Client: The target is a CoA-binding domain-containing protein from Flavobacteriaceae, and the starting binder is a nanobody.
Target sequence: MINVHTVSLYLSPHRQQEYYNYIIELKPQRVLFNPGTENPEFSQLLTSSRIWWENACTIVLLSTNQYQT
Starting binder sequence: EVQLLESGGGLVQAGDSLRLSCAASGRTSSINDVGWFRQAPGKEREFVAAINWSGGSTYYADSVKGRFTISRDNAKNTVYLQMNSLKPEDTAIYYCAATPPIAVTGRGNERVYAYWGQGTQVTVSS

Backbone model:
């Protein structure tokens, strides 16, 4: 089974709610909250599901070679 | 809800071309990528091609590069798979699938696709 490494969120916190289960069931190694998408409720759910998360800009991570392939 | 409907399958001979269509309806703003998967009898479903809904970037499995072309018609909310130089090993049920508006790595991974069509049969005889 091929695992998903990174999920990058560009949705507002309200719009994220319908995708909580979809994202958690993917069991990604990391969820990124891009600027304006930070969501303490979802972050707590991810932590409880043992999924790493961080608040970071995907474009900045890519341009500094920190996004991973 | 997003609904996907495939069409254009059929019986063709090796070397022929065929174009599959995937018509998207419903909440099409909830789509990031549209992809094609295929499943031959007794085999696991495999990735064929994908196109980014808004930007038009395309991705292909190695087995179809140079023979298949994925495209999108903006006016019709439809994605096409042009299949040229068909071979008997291309025989399969072809499924259209779409990812939600969530950016994920691994668009060849069927697990990231949340919306699926019912499939259309393509049979390539020698």
């Amino acid at each position: 089974m091929i695992n998903v490494h990174t999920v990058s969120l560009y949705l507002s916190p309200h719009r994220q709610q319908e995708y909580y289960n979809y994202i958690i069931e993917l069991k990604p190694q990391r969820v990124l909250f891009n600027p304006g998408t930070e969501n303490p409720e979802f972050s707590q759910l991810l932590t409880s599901s043992r999924i790493w998360w961080e608040n970071a800009c995907t474009i900045v991570l890519l341009s500094t070679n920190q996004y991973q392939t | 809800e997003v609904q996907l409907l495939e069409s254009g399958g059929g019986l063709v001979q090796a070397g022929d071309s065929l174009r599959l269509s995937c018509a998207a309806s419903g909440r099409t703003s909830s789509i990031n990528d549209v992809g094609w998967f295929r499943q031959a009898p007794g085999k696991e479903r495999e990735f064929v091609a994908a196109i980014n809904w808004s930007g038009g970037s395309t991705y292909y499995a190695d087995s179809v590069k140079g023979r298949f072309t994925i495209s999108r018609d903006n006016a019709k909310n439809t994605v096409y798979l042009q299949m040229n130089s068909l071979k008997p090993e291309d025989t399969a049920i072809y499924y259209c699938a779409a990812t939600p508006p969530i950016a994920v790595t691994g668009r060849g991974n069927e697990r990231v696709y949340a919306y699926w069509g019912q499939g259309t049969q393509v049979t390539v005889s020698s």
Every structure and every effect on binding discussed here is computed by a model, not measured at the bench.

Client: Counting residues straight along each chain rather than by an antibody scheme, the first round makes four replacements: S30N in CDR1, and V104N, T105S and N109Y in CDR3. What happens?

Consultant: Together they are predicted to be harmful, so the parent sequence stays as it is. In the parent, Val104 packs against the target's Val4 and Val7, while Asn109 rests on the target's Ile2 and hydrogen-bonds to its backbone. Ser30 and Thr105 make only fleeting contacts. The model places none of the four new side chains dependably. Putting polar Asn where Val met two valines may be part of the problem, but the round cannot separate the four.

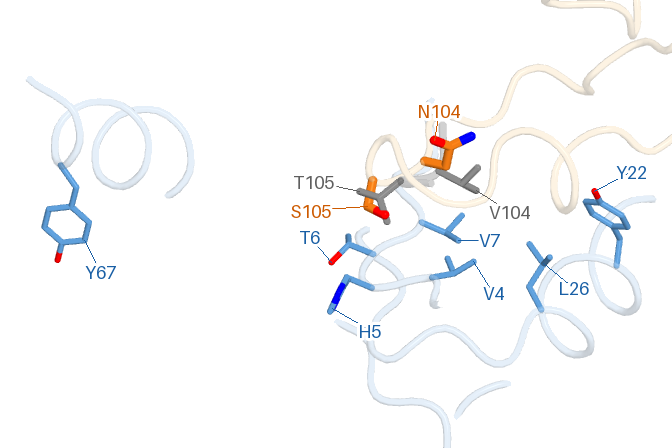
Close-up of V104N and T105S near the target's Val4, His5, Thr6 and Val7, with the old side chains gray, the new ones orange and the target's residues blue. Each close-up shows one of several predicted models, with close polar atoms joined by dashes; the text follows the consensus of the predictions, so the two can differ.

Client: Next, three CDR3 replacements on the same parent sequence: P100V, A103Q and V104W.

Consultant: Predicted affinity falls, and none of them is kept. Pro100 lies against the target's Tyr19 and Tyr22. Ala103 touches the target's Ser8 and Tyr10 and shares a backbone-to-backbone hydrogen bond with Ser8. Val104 again covers Val4 and Val7. The new contacts cannot be read with any certainty. Trp is much bulkier than Val and may not fit the space beside those valines, though either of the other changes could equally be to blame.

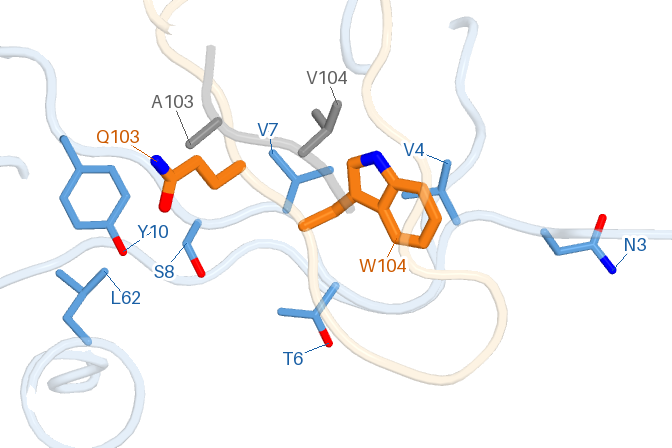
Close-up of A103Q and V104W, with the target's Val4, Val7, Ser8 and Tyr10 among the residues drawn.

Client: And P100F, I102L and Y115G, all in CDR3?

Consultant: This trio is predicted to be harmful too, and the parent sequence is unchanged. Pro100 and Ile102 both pack on the target's Tyr19 and Tyr22, and Ile102 also reaches Ile23. Tyr115 only brushes Tyr19. The model settles on no reliable position for the replacements. Y115G removes a whole aromatic side chain, which may cost some contact surface, but the loss cannot be pinned on any one change.

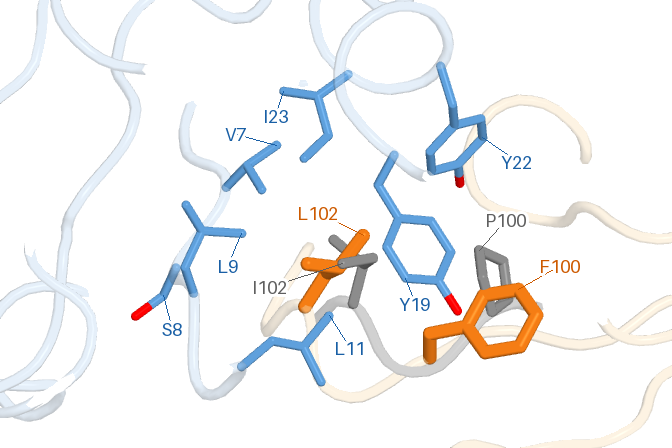
Close-up of P100F and I102L around the target's Tyr19, Tyr22 and Ile23.

Client: Now S30Q in CDR1, with N109G and Y115V in CDR3.

Consultant: Predicted affinity falls again, so all three are dropped. Asn109 is the one with substantial contacts: its side chain hydrogen-bonds to the backbone of the target's Ile2 and packs on that residue. Ser30 and Tyr115 each graze Tyr19. Gly has no side chain with which to replace what Asn109 does, a likely contributor, although the new contacts are uncertain and the three changes are untested apart.

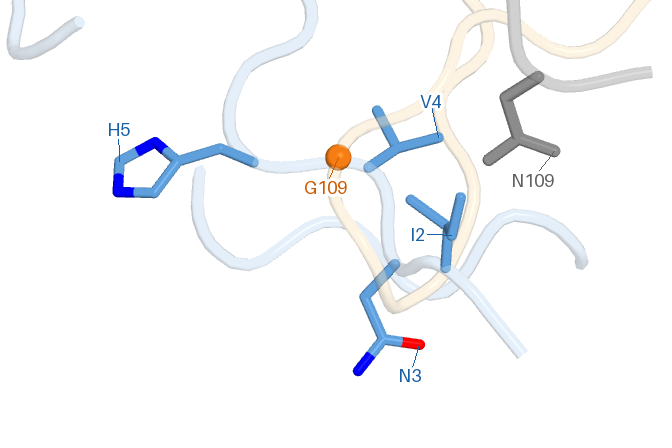
Close-up of N109G, with the variant laid onto the earlier design's pose, near the target's Ile2, Asn3, Val4 and His5.

Client: A single replacement this time: P101R in CDR3.

Consultant: It is predicted to be harmful, and here the effect belongs to one position. Pro101 packs on the target's Tyr19. The model gives no trustworthy placement for Arg101, so what it touches is unknown. A plausible reason is that a long, charged side chain is a poor substitute for a compact, nonpolar one against that tyrosine. Pro101 stays.

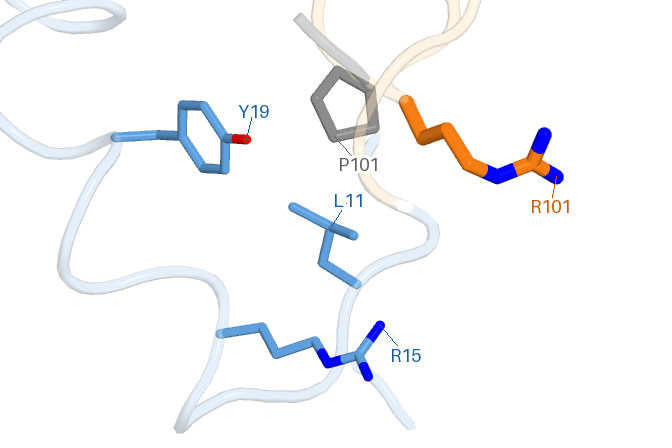
Close-up of P101R beside the target's Leu11, Arg15 and Tyr19.

Client: What does A103Y do, alone in CDR3?

Consultant: It is predicted to be helpful, and Tyr103 enters the parent sequence. The listed contacts hardly change: residue 103 keeps its backbone-to-backbone hydrogen bond with the target's Ser8 and still packs on Ser8 and Tyr10. Elsewhere, Arg111 loses a hydrogen bond to the backbone of Ile2. The contacts therefore don't fully explain the gain. Tyr's larger aromatic side chain may simply cover Tyr10 better than Ala's small one.

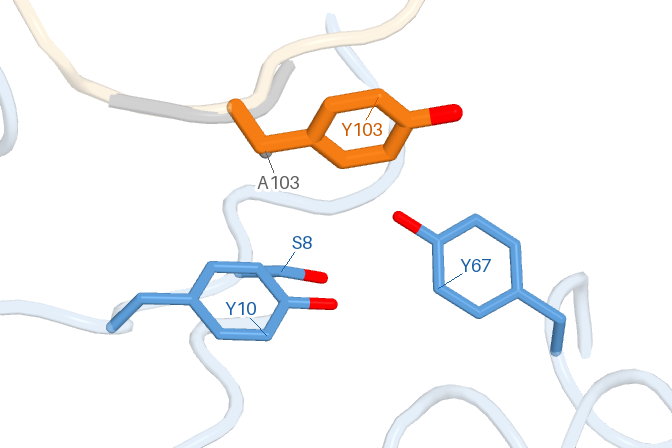
Close-up of A103Y near the target's Ser8, Tyr10 and Tyr67.

Client: With Tyr103 in place, what about P101S?

Consultant: Predicted affinity falls sharply, and Pro101 is retained. Before the change, Pro101 packs on the target's Tyr19; afterwards, Ser101 has no dependable position. Ser is smaller and more polar, so it probably offers that tyrosine less nonpolar surface.

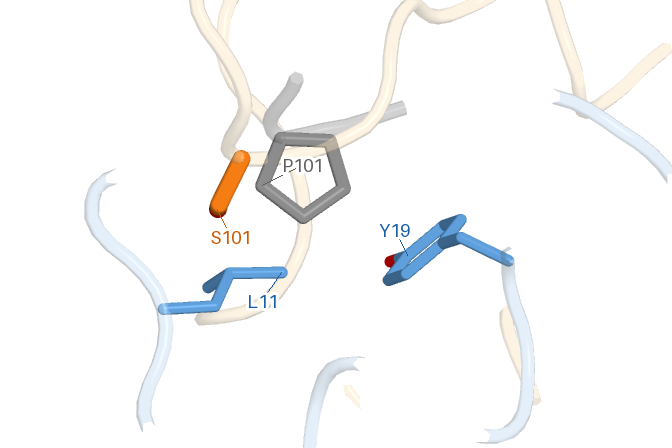
Close-up of P101S beside the target's Leu11 and Tyr19.

Client: V104I is a modest change in CDR3. How does it fare?

Consultant: It is predicted to be harmful, and Val104 stays. This result is not visible in the contacts: Ile104 still packs on the target's Val4 and Val7, and even adds Tyr22. One possibility is that the slightly larger side chain is a tight fit, at a cost a contact list would not show.

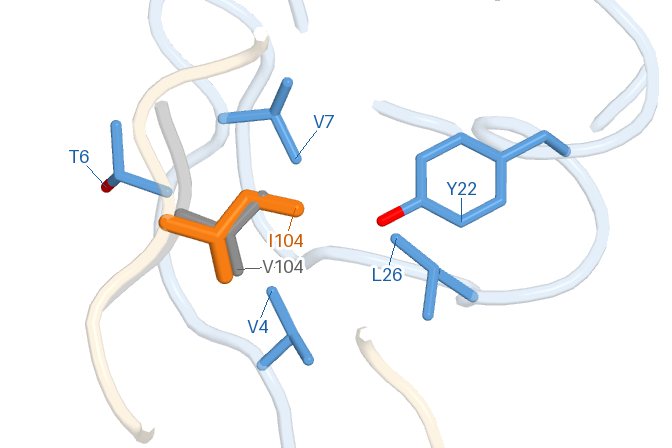
Close-up of V104I among the target's Val4, Val7, Tyr22 and Leu26.

Client: Then three in CDR3: Y103G, V112A and Y115L.

Consultant: As a set they are predicted to be strongly harmful, and the parent sequence stands. Tyr103 packs on the target's Ser8 and Tyr10, besides its backbone bond to Ser8. Val112 hydrogen-bonds to Tyr22 through its own backbone, and Tyr115 touches Tyr19 lightly. None of the new contacts is reliable. Gly103 gives up the whole Tyr side chain, which probably hurts, but the other two changes may share the blame.

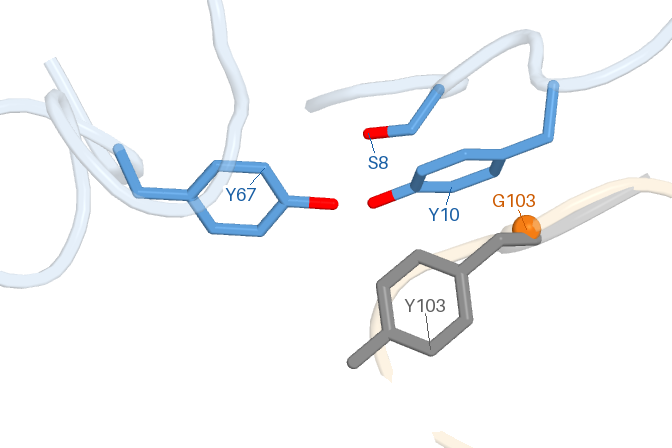
Close-up of Y103G near the target's Ser8, Tyr10 and Tyr67.

Client: Position 101 again, now as P101G.

Consultant: Predicted affinity drops a long way, so Pro101 remains. Its packing on the target's Tyr19 has no dependable counterpart in the variant. Gly lacks a side chain altogether and is also more flexible than Pro; either property could weaken this part of the loop's hold on Tyr19.

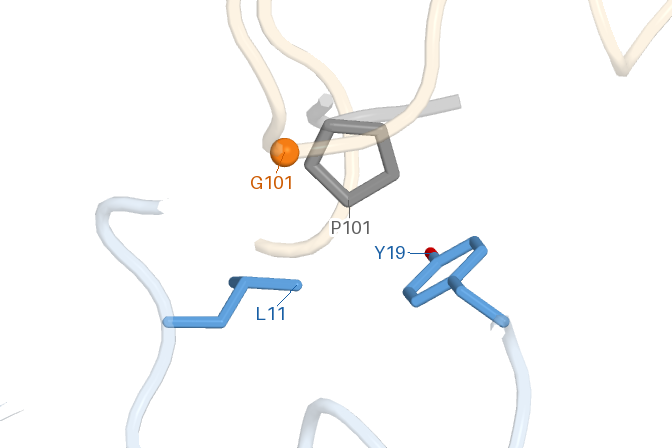
Close-up of P101G beside the target's Leu11 and Tyr19.

Client: Four at once: R27K in CDR1, with P100I, P101F and N109V in CDR3.

Consultant: The combination is predicted to be strongly harmful, and nothing is carried forward. It disturbs several contacts together: Arg27's salt bridge with the target's Glu18, the packing of Pro100 on Tyr19 and Tyr22 and of Pro101 on Tyr19, and Asn109's hydrogen bond to the backbone of Ile2. The variant's own contacts are unclear. Val cannot make a side-chain hydrogen bond as Asn does, but how much that matters among four changes is unknown.

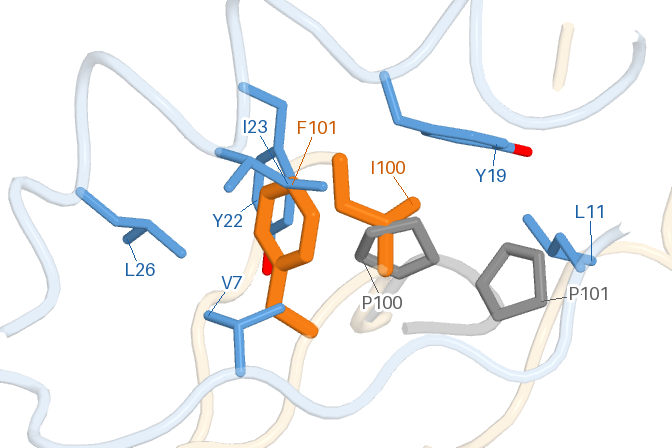
Close-up of P100I and P101F, with the variant laid onto the earlier design's pose, around the target's Tyr19 and Tyr22.

Client: R111W, on its own in CDR3?

Consultant: Predicted affinity falls sharply, and Arg111 is kept. In the parent sequence its side chain packs on the target's Met1 and Leu26 and hydrogen-bonds to the backbone of Glu25 and Leu26. Trp111 has no position the model can vouch for. Trp is large enough to pack, but it has far less hydrogen-bonding capacity than Arg, which is the likeliest loss.

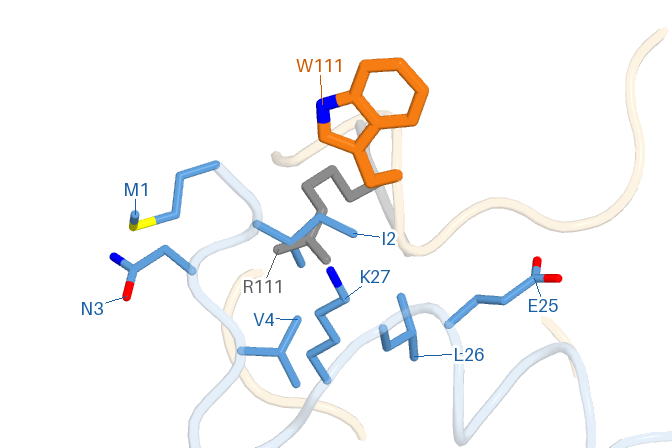
Close-up of R111W near the target's Met1, Glu25 and Leu26.

Client: And P100L by itself?

Consultant: It is predicted to be strongly harmful, so Pro100 stays. Pro100 packs on the target's Tyr19 and Tyr22, while the placement of Leu100 is uncertain. Leu is nonpolar as well, so greasiness alone does not seem to be enough here. The rigidity Pro gives the loop may matter, though the contacts cannot confirm it.

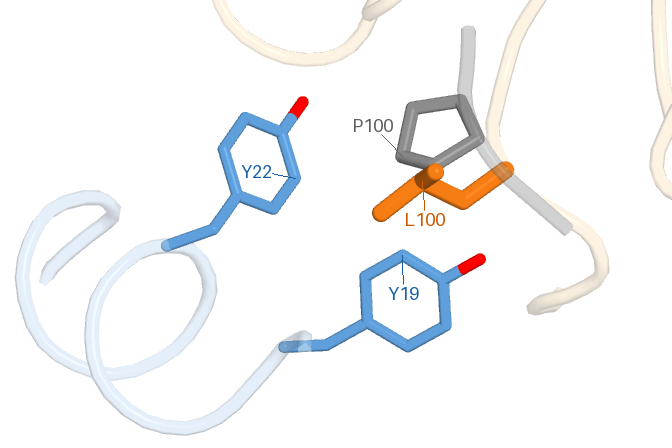
Close-up of P100L beside the target's Tyr19 and Tyr22.

Client: Four CDR3 replacements: P100I, N109M, V112I and A114V.

Consultant: Predicted affinity falls heavily, and the parent sequence is untouched. Three of these positions meet the target's Tyr22: Pro100 and Ala114 by packing, Val112 through a backbone hydrogen bond. Asn109 holds Ile2. No new contact can be trusted. All four incoming side chains are nonpolar and none is smaller than the one it replaces, so crowding is possible, but the round cannot show where.

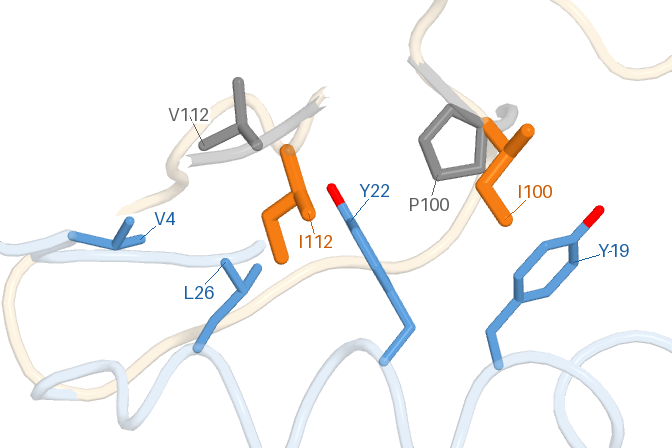
Close-up of P100I and V112I, with the variant laid onto the earlier design's pose, near the target's Val4, Tyr19, Tyr22 and Leu26.

Client: Next, S30N in CDR1 with V104T and T105D in CDR3.

Consultant: Together they are predicted to be helpful, and all three join the parent sequence. Asp105 makes the clearest new contact: its side chain hydrogen-bonds to the backbone of the target's His5 and packs on that residue, where Thr105 made only passing contacts. Thr104 keeps Val4 but gives up Val7. Asn30 lightly touches Arg15, Glu18 and Tyr19, and Val112 now packs on Leu26. Asp's polar side chain may account for part of the gain, but the three are not tested separately.

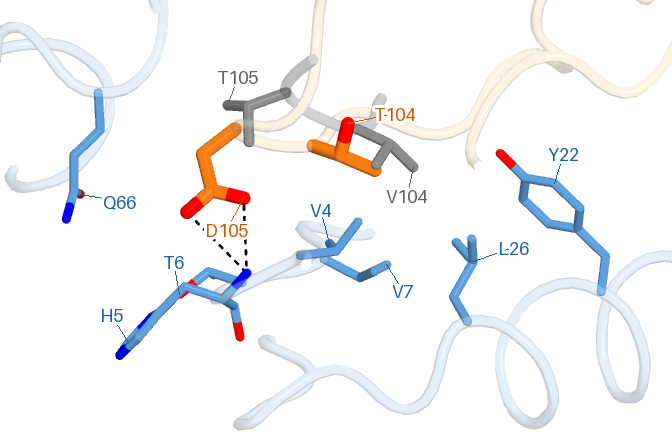
Close-up of V104T and T105D near the target's Val4, His5, Thr6 and Val7.

Client: On that updated parent sequence, what does I102S do?

Consultant: It is predicted to be strongly harmful, and Ile102 is retained. Ile102 packs on the target's Tyr19, Tyr22 and Ile23, while Ser102 cannot be placed dependably. A small polar side chain is probably a poor match for a patch that the larger, nonpolar Ile covers.

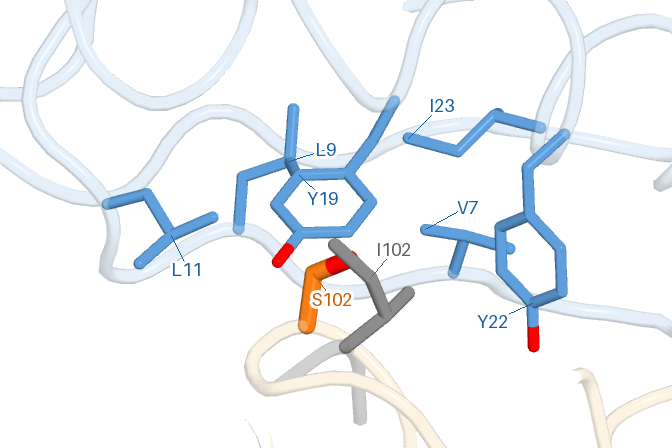
Close-up of I102S, with the variant laid onto the earlier design's pose, around the target's Tyr19, Tyr22 and Ile23.

Client: N109I, alone?

Consultant: Predicted affinity falls sharply, and Asn109 stays. Here the binder's whole pose shifts. Asn109's hydrogen bond to the backbone of the target's Ile2 disappears, along with its packing there, and Ile109 sits against Ile59 instead. Ser29 gains a hydrogen bond to Arg15 and Thr104 gains Val7, but Arg111 loses its bond to the backbone of Glu25 and Val112 loses Leu26. Ile cannot replace Asn's side-chain hydrogen bond, which may help explain the shift.

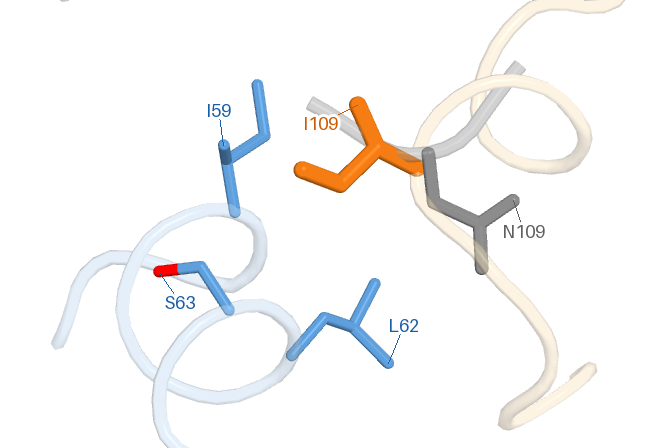
Close-up of N109I, with the old binder laid onto the new pose, near the target's Ile59, Leu62 and Ser63.

Client: Four CDR3 replacements together: I102V, G108Y, N109I and A114P.

Consultant: As a group they are predicted to be helpful, and all four enter the parent sequence. Val102 keeps Tyr19, Tyr22 and Ile23 on the target and adds Leu9. Ile109 now packs on Ile2, without Asn's hydrogen bond, and Pro114 still packs on Tyr22. Residue 108 has no lasting target contact before or after. Arg111 gains packing on Met1 and a hydrogen bond to the backbone of Ile2, while Val112 loses Leu26. Arg111's added contacts may contribute, but no single replacement can be credited. Ile109 in particular is harmful alone, so its value seems to depend on its companions.

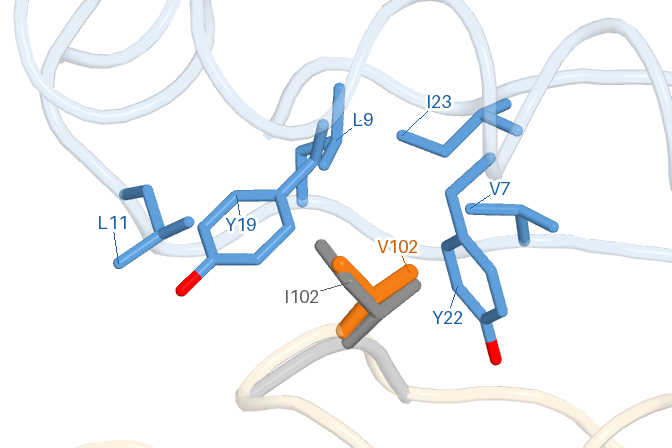
Close-up of I102V around the target's Leu9, Tyr19, Tyr22 and Ile23.

Client: And R27Y in CDR1 with I109D, R111Y and P114I in CDR3?

Consultant: These are predicted to be harmful together, and the parent sequence stays. Tyr27 loses Arg27's salt bridge with the target's Glu18. Tyr111 packs on Ile2 but gives up Arg111's packing on Met1 and Leu26 and its hydrogen bonds to Asn3 and to the backbone of Ile2, Glu25 and Leu26. Asp109 trades Ile2 for a hydrogen bond to the backbone of Asn3, and Ile114 still packs on Tyr22. Elsewhere, Asn30's hydrogen bond moves from Tyr19 to Arg15, Val112 gains Leu26 and Thr104 loses Val4. Losing two positively charged side chains is a likely cause, though not an isolated one.

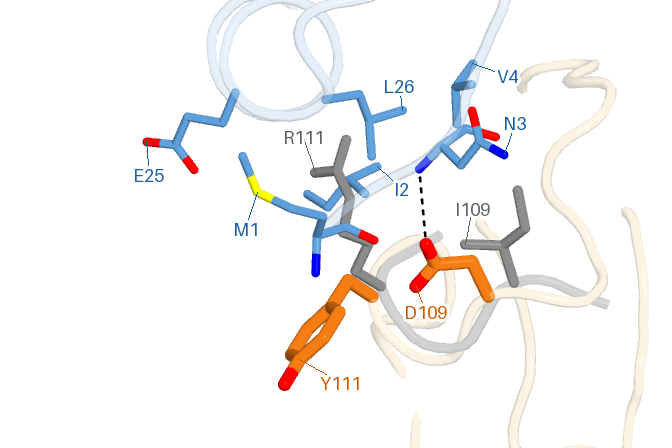
Close-up of I109D and R111Y near the target's Met1, Ile2, Asn3, Glu25 and Leu26.

Client: Which sequence is the best overall, then?

Consultant: The one carrying S30N, I102V, A103Y, V104T, T105D, G108Y, N109I and A114P. Its predicted affinity is far above the starting design's, and its modelled interface is moderately confident.
Best binder sequence: EVQLLESGGGLVQAGDSLRLSCAASGRTSNINDVGWFRQAPGKEREFVAAINWSGGSTYYADSVKGRFTISRDNAKNTVYLQMNSLKPEDTAIYYCAATPPVYTDGRYIERVYPYWGQGTQVTVSS

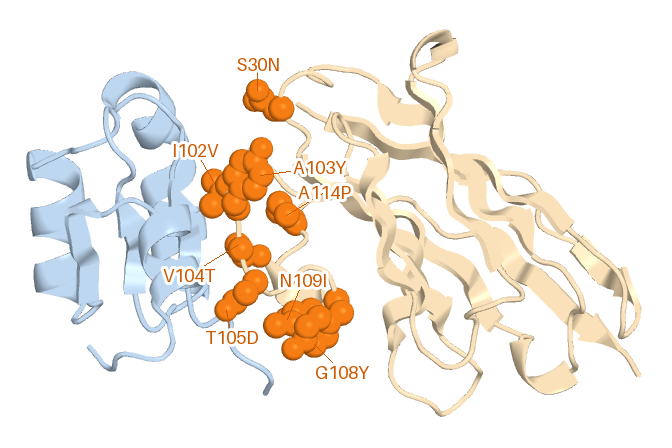
The whole final complex, with the target pale blue, the binder pale orange and the side chains that differ from the start shown as orange spheres.

Client: What does this target want from a binder?

Consultant: The predictions favor a CDR3 that lays nonpolar side chains over the target's Tyr19, Tyr22 and Ile23. Keep Pro at 100 and 101: every replacement tried there is predicted to be harmful, including P100L, P101R, P101S and P101G on their own. At 102, favor a branched nonpolar side chain, Ile or Val, and avoid Ser.

At 103, favor Tyr, which faces Ser8 and Tyr10. At 104, stay compact: Ile is harmful alone, while Thr is accepted alongside Asn30 and Asp105. Asp105 is promising for its bond to the backbone of His5, but is tested only in that company.

Keep Arg at 111, where its side chain both packs and hydrogen-bonds around Met1 and Leu26; Trp there is strongly harmful. Arg27, paired with Glu18, also looks worth keeping, though it is only ever changed along with other residues. The same doubt applies to Val112 and Tyr115, whose replacements all come in harmful groups.

Position 109 depends on context: Asn suits the earlier designs, and Ile works only with Val102, Tyr108 and Pro114 present. At 114, Pro is favored within that same group, while Val and Ile appear only in harmful ones. Above all, avoid polar or missing side chains against the tyrosine patch, and avoid giving up Arg111's hydrogen bonds for an aromatic ring.